# Fitting a nanobody to a YlxR domain

The surface this nanobody covers combines a short strand and its adjoining loop, parts of two helices, and the tail that follows the last helix. It belongs to a YlxR domain-containing protein from the Terrabacteria group.

Target sequence: MPIQTNKRQRTCIACGATQQKGAFHRIVRTAEGAAAFDPTGRAAGRGAYVCAGACLAAAKKTRKLERALRCKVTDQDYERLAREIALVEAPGRNEE

Starting nanobody: EVQLLESGGGEVQPGGSLRLSCAASGFTGIILAMSWYRQAPGKQREWVSTINYQGNTRYAESVKGRFTISRDNAKNTLYLQMSSLRAEDTAVYYCAALIVEGDLSNLPDLTFESYWGQGTLVTVKP

The two are predicted to dock like this:
């Protein structure tokens, strides 16, 4: 019997994969109604989870982040979030 | 100023092992993730492995099962345990870190910056 059943499972909004929370990147709606990457996983607000930057790009096509967060998410927001997530996945990538 | 200092490189026979270290200092923010890269002579730098602040690890296919990345948060030090080394692992190994700065209670104002070490040479003799 696992003693740590509170290792919460989360589902990627793009691909539907379900894994432990730490396998995903959290994006949150801020109090001002903007989408922001939450590197702590604990920021207050409605959140959504994605596996990887590729999943964020897929979610952009269908505007799934707007639906999940219930706020406007601009193309520039998607681009910023994708850059931040890519850096967390491989710091230094794209810098030569 | 942020500094990443690699150490632990050297010469080793095929099948041998080395442990690389990367000590981070001089930062004011939070290290969200750290990676190893390597660059063999005449080749482009390639990603080897990443560990994020939650402890999740990822590896390039060419090193899976042979290399283990780990981190000592108390010392802000990244490690790469390399085993079953091959001639093609010969390269300068670089540490990179993503550091976030700013007020964590105000996510839109956070900044994300990558930093690099100067590298440590690993040579696997044929």
């Amino acid at each position: 019997m696992p003693i740590q059943t509170n290792k919460r499972q989360r589902t990627c909004i793009a691909c539907g994969a379900t894994q432990q929370k730490g396998a995903f990147h959290r994006i949150v709606r801020t109090a001002e109604g903007a989408a922001a990457f939450d590197p702590t996983g604990r920021a207050a607000g409605r959140g959504a989870y994605v596996c990887a930057g590729a999943c964020l790009a897929a979610a952009k096509k269908t505007r799934k982040l707007e639906r999940a967060l219930r706020c406007k998410v601009t193309d520039q927001d998607y681009e910023r979030l994708a850059r931040e997530i890519a850096l967390v996945e491989a710091p230094g990538r794209n810098e030569e | 100023e942020v500094q990443l200092l690699e150490s632990g490189g050297g010469e080793v026979q095929p099948g041998g092992s080395l442990r690389l270290s990367c000590a981070a200092s001089g930062f004011t923010g939070i290290i969200l993730a750290m990676s190893w890269y390597r660059q063999a002579p005449g080749k482009q730098r390639e990603w080897v492995s990443t560990i994020n602040y939650q402890g999740n690890t990822r590896y390039a296919e060419s090193v899976k099962g042979r290399f283990t990345i780990s981190r000592d948060n108390a010392k802000n030090t990244l490690y790469l345990q390399m085993s079953s080394l091959r001639a093609e692992d010969t390269a300068v190994y670089y540490c990179a870190a993503l550091i976030v700065e700013g007020d964590l209670s105000n996510l839109p104002d956070l900044t994300f910056e990558s930093y690099w070490g100067q590298g440590t040479l690993v040579t696997v003799k044929p």

Nothing here has been measured: the structures and binding outcomes are all predictions. Numbering runs sequentially along each chain, without an antibody scheme. Each design is built on and compared with the template, meaning the best design so far, and every change is in the binder.

## The CDR3 face and its neighbours

The first design combines Ser35→Pro, Leu104→Phe and Phe112→Leu. Ser35 lies against target Pro91, Leu104 against target Thr40, and Phe112 against target Phe37 and Glu84. The model predicts impaired binding. No reliable pose emerges; proline may disturb the binder's strand, or leucine may cover less than the ring does, but the effects cannot be separated.

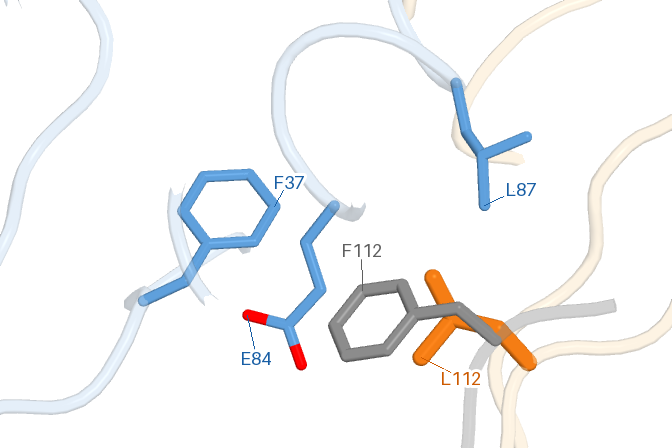
Phe112→Leu, with the old side chain gray, the new one orange, and target Phe37, Glu84 and Leu87 blue. These views use one predicted model apiece and draw its polar contacts as dashes; only those that persist from model to model count as bonds in the text.

Next come Thr50→Tyr and Phe112→Val. Thr50, in CDR2, touches target Glu89 and hydrogen-bonds to its backbone, while Phe112 meets target Phe37 and Glu84. With both in place, the binder is predicted to fall far short of the template. It cannot be placed with confidence; crowding at 50 and a gap at 112 are both plausible.

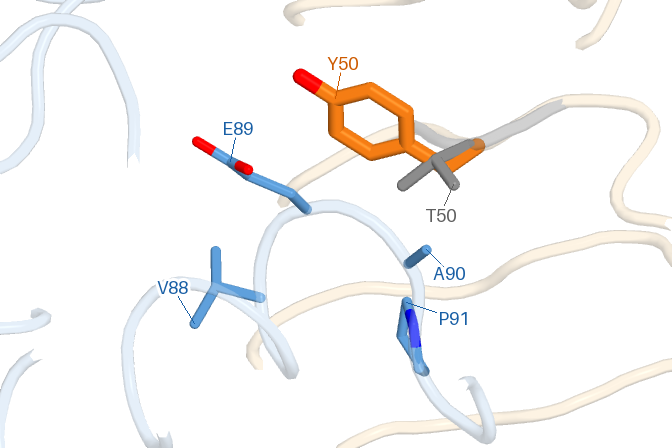
Thr50→Tyr laid onto the earlier pose, beside target Val88, Glu89, Ala90 and Pro91.

Tyr53→Phe and Asn56→Arg alter CDR2, where Tyr53 rests on target Pro39 and Asn56 hydrogen-bonds to the backbone of target Gly22. Predicted binding improves, and this becomes the template. Phe53 now lies against target Thr40 and Arg42, and Arg56 against target Ala23. Shedding the hydroxyl may let the ring settle along the loop, though this design alone cannot assign credit.

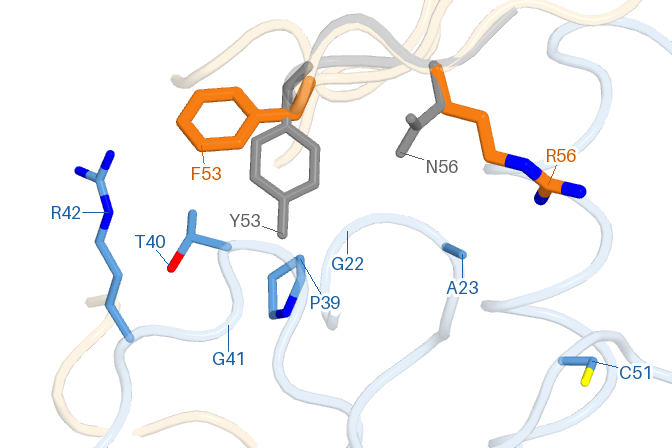
Tyr53→Phe and Asn56→Arg with target Gly22, Ala23, Pro39, Thr40 and Arg42.

Leu110→Asn replaces a CDR3 side chain that sits on target Pro39. In the model it badly hurts binding, leaving no dependable pose. Proline's ring is a nonpolar surface, so an amide there probably pays for losing water and gets little back.

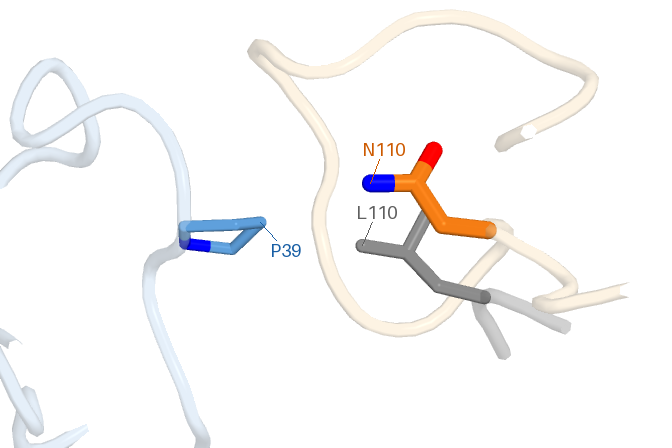
Leu110→Asn beside target Pro39.

Arg56→Asn restores the starting residue where arginine touches target Ala23. The change is predicted to be binding-neutral, so the template keeps Arg56. Asn56 only grazes target Gly22 and Ala23, which suggests that Phe53 supplies most of the earlier gain.

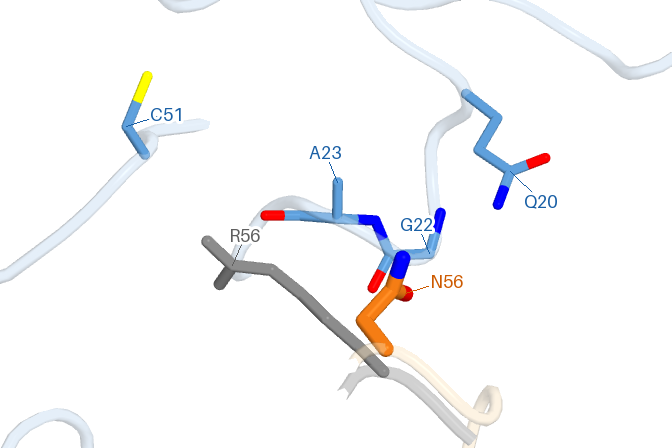
Arg56→Asn with target Gln20, Gly22, Ala23 and Cys51.

## Along the target's last helix and tail

Ser114→Thr adds a methyl group to a CDR3 residue that hydrogen-bonds to the backbone of target Gly92. The model expects essentially unaltered binding, and Ser114 stays. Thr114 trades that bond for contact with target Pro91 and Glu95. Binder Tyr37 picks up target Gly92 while binder Ala96 leaves target Pro91, so gains and losses may cancel.

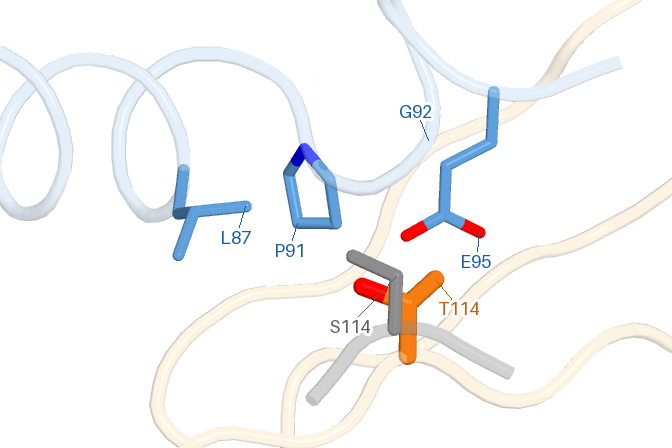
Ser114→Thr with target Leu87, Pro91, Gly92 and Glu95.

Thr50→Met and Ser114→Tyr replace the small residues bonded to the target backbone at Glu89 and Gly92, respectively. The computed result is weaker binding. There is no trustworthy pose, but larger side chains could hold the tail too far away for those hydrogen bonds to be replaced.

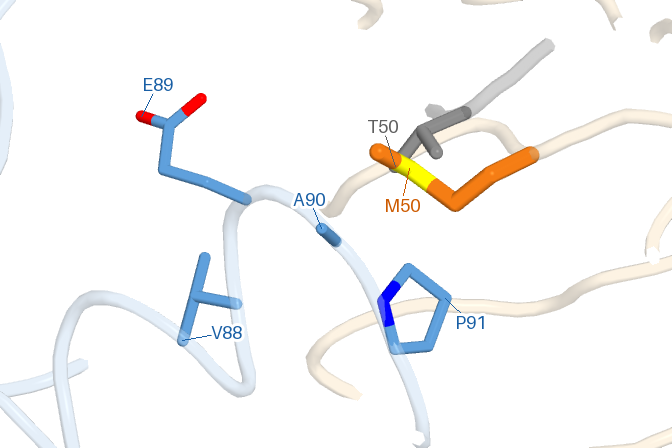
Thr50→Met with target Val88, Glu89, Ala90 and Pro91.

Another design pairs Arg58→Tyr with Ser114→Phe. Arg58, in CDR2, bonds to the backbone of target Glu89 but lies near the like charge of target Arg93; Ser114 bonds to target Gly92. This binder is predicted to underperform the template by a wide margin, with no convincing pose. Any relief of repulsion is presumably outweighed by lost hydrogen bonds or added bulk.

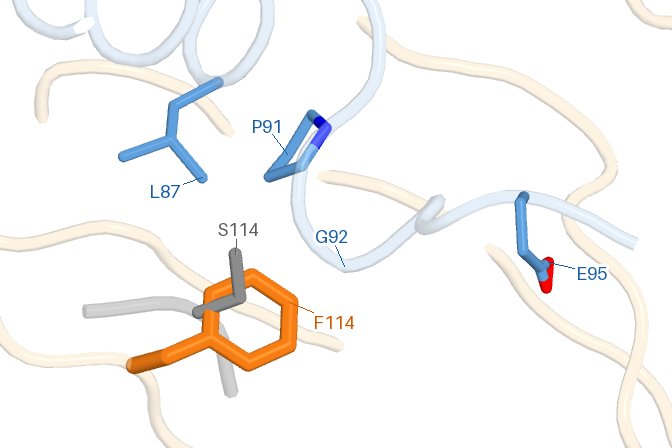
Ser114→Phe with target Leu87, Pro91, Gly92 and Glu95.

Leu98→Ile reshapes a CDR3 side chain nestled against target Leu87, Val88 and Pro91. Modelled binding deteriorates. Ile98 only brushes target Leu87 and Val88, and binder Tyr37 loses its bonds to the target backbone at Pro91 and Arg93. The two side chains are similarly greasy, so the position of the branch probably matters.

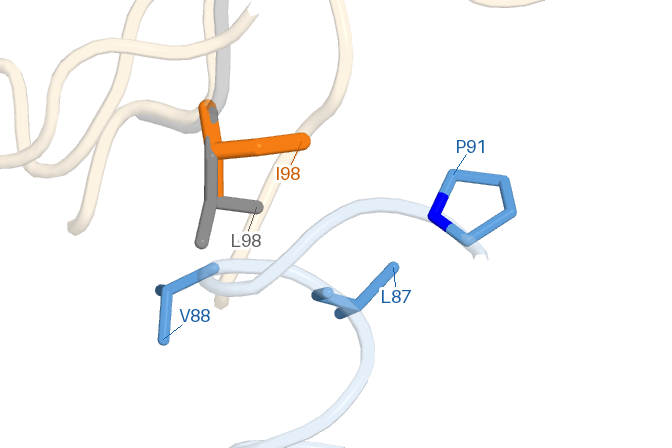
Leu98→Ile with target Leu87, Val88 and Pro91.

Ser35→Lys, Ala96→Leu and Leu107→Tyr arrive together. In this template Ser35 skims target Ala90 and Pro91, Ala96 touches target Pro91, and Leu107 covers target Ala36, Asp38 and Ala43. The combination severely hurts predicted binding and yields no reliable pose. All three side chains grow, so crowding is a reasonable guess, with no single culprit identifiable.

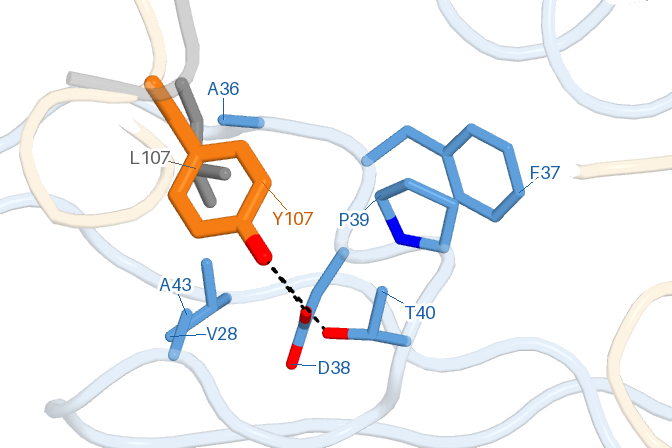
Leu107→Tyr with target Ala36, Asp38, Ala43 and their neighbours.

## Around the target's Pro39 loop

Leu32→Val shortens a CDR1 side chain resting on target Pro39. The change is predicted to help binding greatly and is carried forward. Val32 keeps that contact, binder Val100 joins it, and binder Arg56 gains a hydrogen bond to the backbone of target Cys51. Binder Arg58 also no longer sits close to target Arg93. The smaller residue seems to let the surrounding interface seat better.

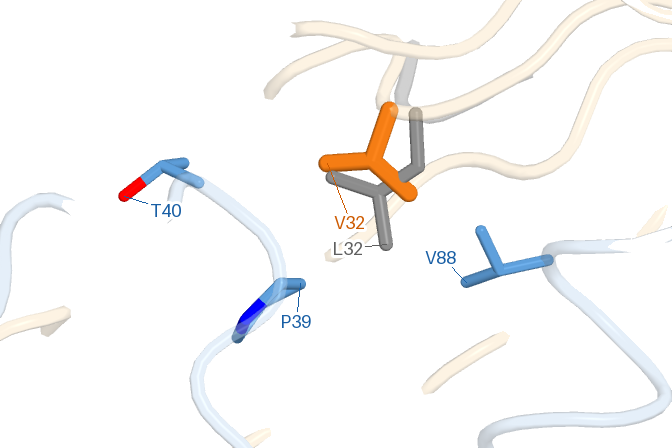
Leu32→Val with target Pro39, Thr40 and Val88.

Phe53→Tyr returns a hydroxyl to the ring lying on target Thr40 and Arg42. The model expects diminished binding. The pose shifts, with Tyr53 hydrogen-bonding to target His25 and touching target Phe37 and Val88. Binder Val32 leaves target Pro39, and binder Tyr37 loses its bond to target Ala90, so the new hydrogen bond apparently comes at too high a price.

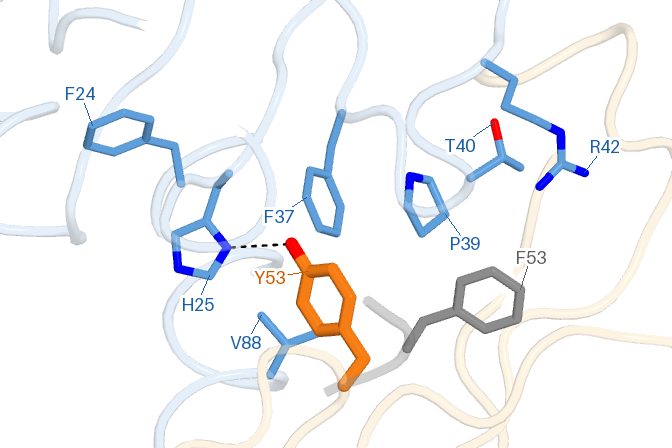
Phe53→Tyr with target His25, Phe37, Thr40, Arg42 and Val88.

Val100→Ala trims a CDR3 contact with target Pro39. The prediction is impaired binding. Ala100 makes no consistent contact, and binder Phe53 loses target Arg42. In this pose, alanine is probably too short to support the loop.

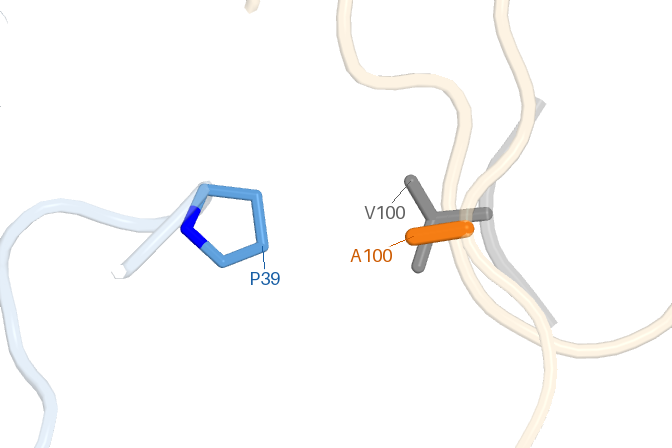
Val100→Ala beside target Pro39.

Val32→Thr is combined with Ala97→Phe. Val32 sits on target Pro39, whereas Ala97, in CDR3, hardly reaches target Pro91. With these in place, the modelled binder falls far behind the template. Thr32 only grazes target Pro39 and Val88, Phe97 gains nothing, and binder Arg56 loses its bond to target Cys51. Polarity at 32, bulk at 97, or both could be responsible.

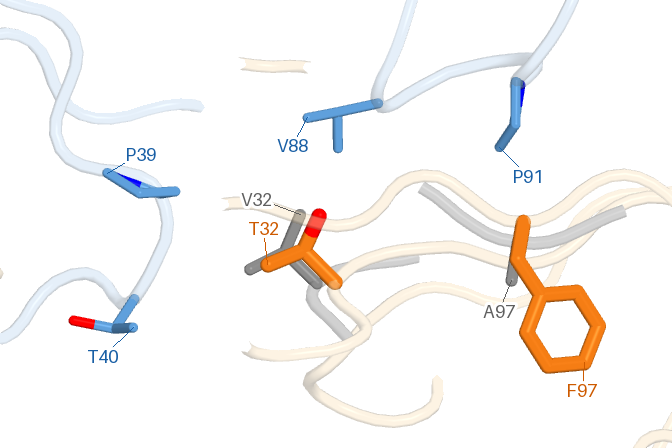
Val32→Thr and Ala97→Phe with target Pro39, Thr40, Val88 and Pro91.

Phe53→Thr and Leu110→Val shrink two side chains, the first touching target Thr40 and Arg42, the second target Pro39. Predicted binding declines. Thr53 just skims the loop and Val110 has no lasting contact. A new salt bridge between binder Arg45 and target Glu96 apparently cannot make up for the lost packing.

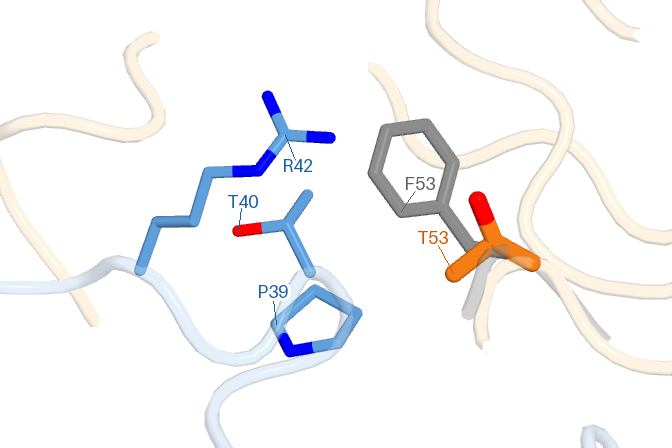
Phe53→Thr with target Pro39, Thr40 and Arg42.

## CDR2 and the region around target Val88

Phe53→Tyr now accompanies Arg58→Lys and Ser114→Thr. Phe53 rests on target Thr40 and Arg42, while the other two bond to the target backbone at Glu89 and Gly92. The set hurts computed binding. Lys58 keeps its bond, Thr114 makes no steady contact, and Tyr53 again turns to target His25 as binder Val32 leaves target Pro39. The resemblance to Phe53→Tyr alone suggests that tyrosine explains at least part of the loss.

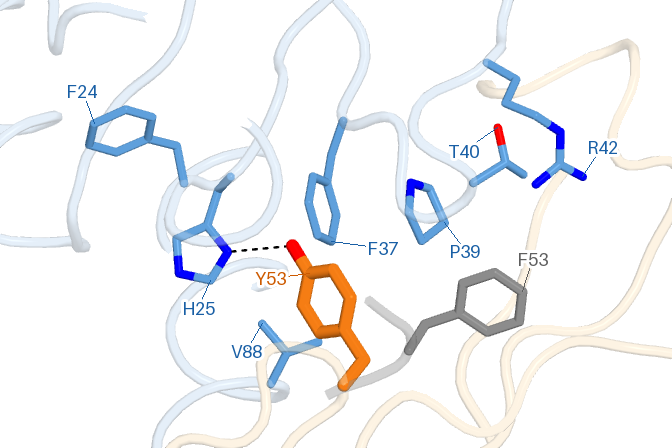
Phe53→Tyr with target His25, Phe37, Pro39, Thr40 and Arg42.

Thr50→Ser removes a methyl group from the residue that touches target Glu89 and bonds to its backbone. The model finds this binding-neutral, and Thr50 is retained. Ser50 keeps the bond without the packing, while binder Ser35 gains a bond to the backbone of target Pro91. The hydroxyl seems to matter more than the methyl.

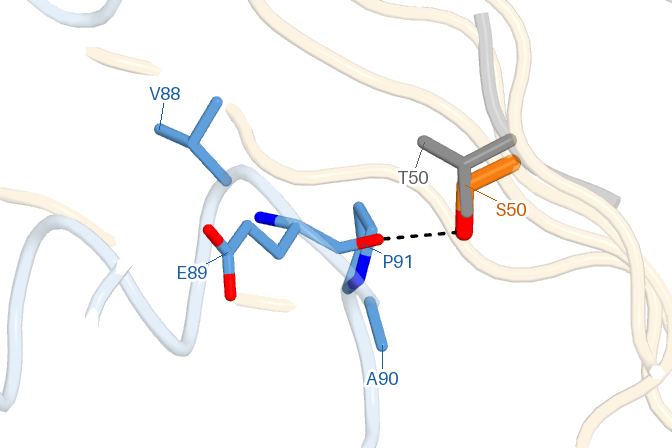
Thr50→Ser with target Val88, Glu89, Ala90 and Pro91.

Leu98→Phe puts a ring where leucine meets target Leu87, Val88 and Pro91. The model expects sharply diminished binding and offers no credible pose. Taken with the isoleucine result, this suggests a site that selects for shape as well as hydrophobicity.

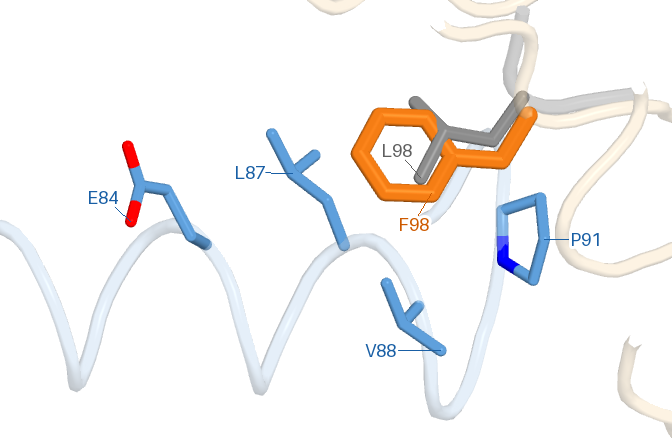
Leu98→Phe with target Glu84, Leu87, Val88 and Pro91.

Ala33→Gln, in CDR1, comes with Arg56→Asn and Val100→Ala. Ala33 touches target Val88 and Pro91, Arg56 bonds to the target backbone at Ala23 and Cys51, and Val100 rests on target Pro39. The model predicts improved binding, and all three are kept.

Gln33 lies against target Val88 and hydrogen-bonds to its backbone, Asn56 meets target Gly22 and Ala23, and Ala100 scarcely reaches target Pro39. The pose shifts: binder Trp47 gains target Pro91 and Gly92, binder Asn52 bonds to the backbone of target Gly22, and binder Tyr37 gives up three bonds to the tail. Glutamine may suit the exposed backbone at the helix end, an appealing explanation since the other two changes bring no gain singly, but it is never tested alone.

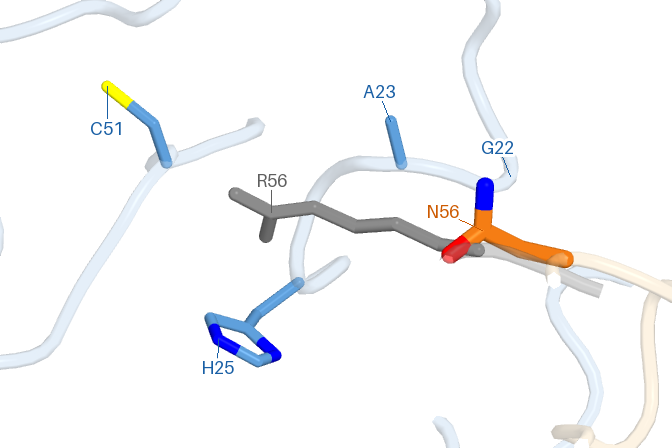
Arg56→Asn with target Gly22, Ala23, His25 and Cys51.

## The whole interface

That last design is the best overall, with predicted binding far better than the start and a confidently modelled interface. It carries Leu32→Val, Ala33→Gln, Tyr53→Phe and Val100→Ala, with position 56 back at asparagine.

Final nanobody: EVQLLESGGGEVQPGGSLRLSCAASGFTGIIVQMSWYRQAPGKQREWVSTINFQGNTRYAESVKGRFTISRDNAKNTLYLQMSSLRAEDTAVYYCAALIAEGDLSNLPDLTFESYWGQGTLVTVKP

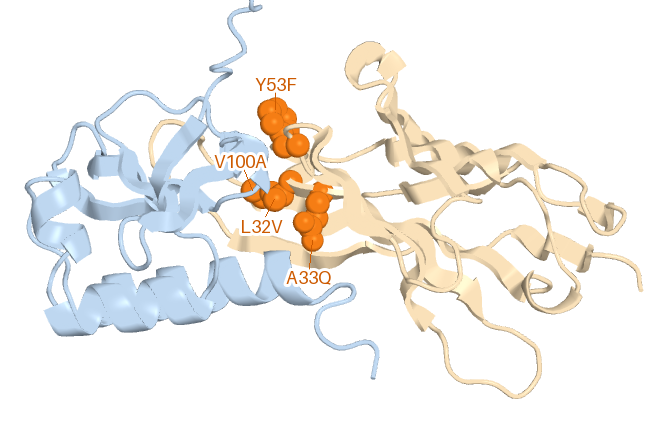
The final complex, with the target pale blue, the binder pale orange, and side chains that differ from the start as orange spheres.

The predictions favor nonpolar cover for the target's Pro39 loop and the strand before it. On the binder, that means a compact valine at 32 and leucine at 110 against the proline, and phenylalanine at 53 against target Thr40 and Arg42. Binder Leu107 and Phe112 extend this surface, although neither is varied alone. At target Leu87 and Val88, they favor leucine at binder position 98 over isoleucine or phenylalanine.

The favored polar contacts mostly go to the target's backbone, from binder Gln33, Asn52, Gln54 and Arg58 in the final pose. Position 56 accepts arginine or asparagine, 50 and 114 tolerate serine or threonine, and alanine at 100 fares well only alongside other changes. The predictions argue against tyrosine at 53, a polar amide at 110 and, on the weaker evidence of combined changes, bulky side chains facing the target's tail.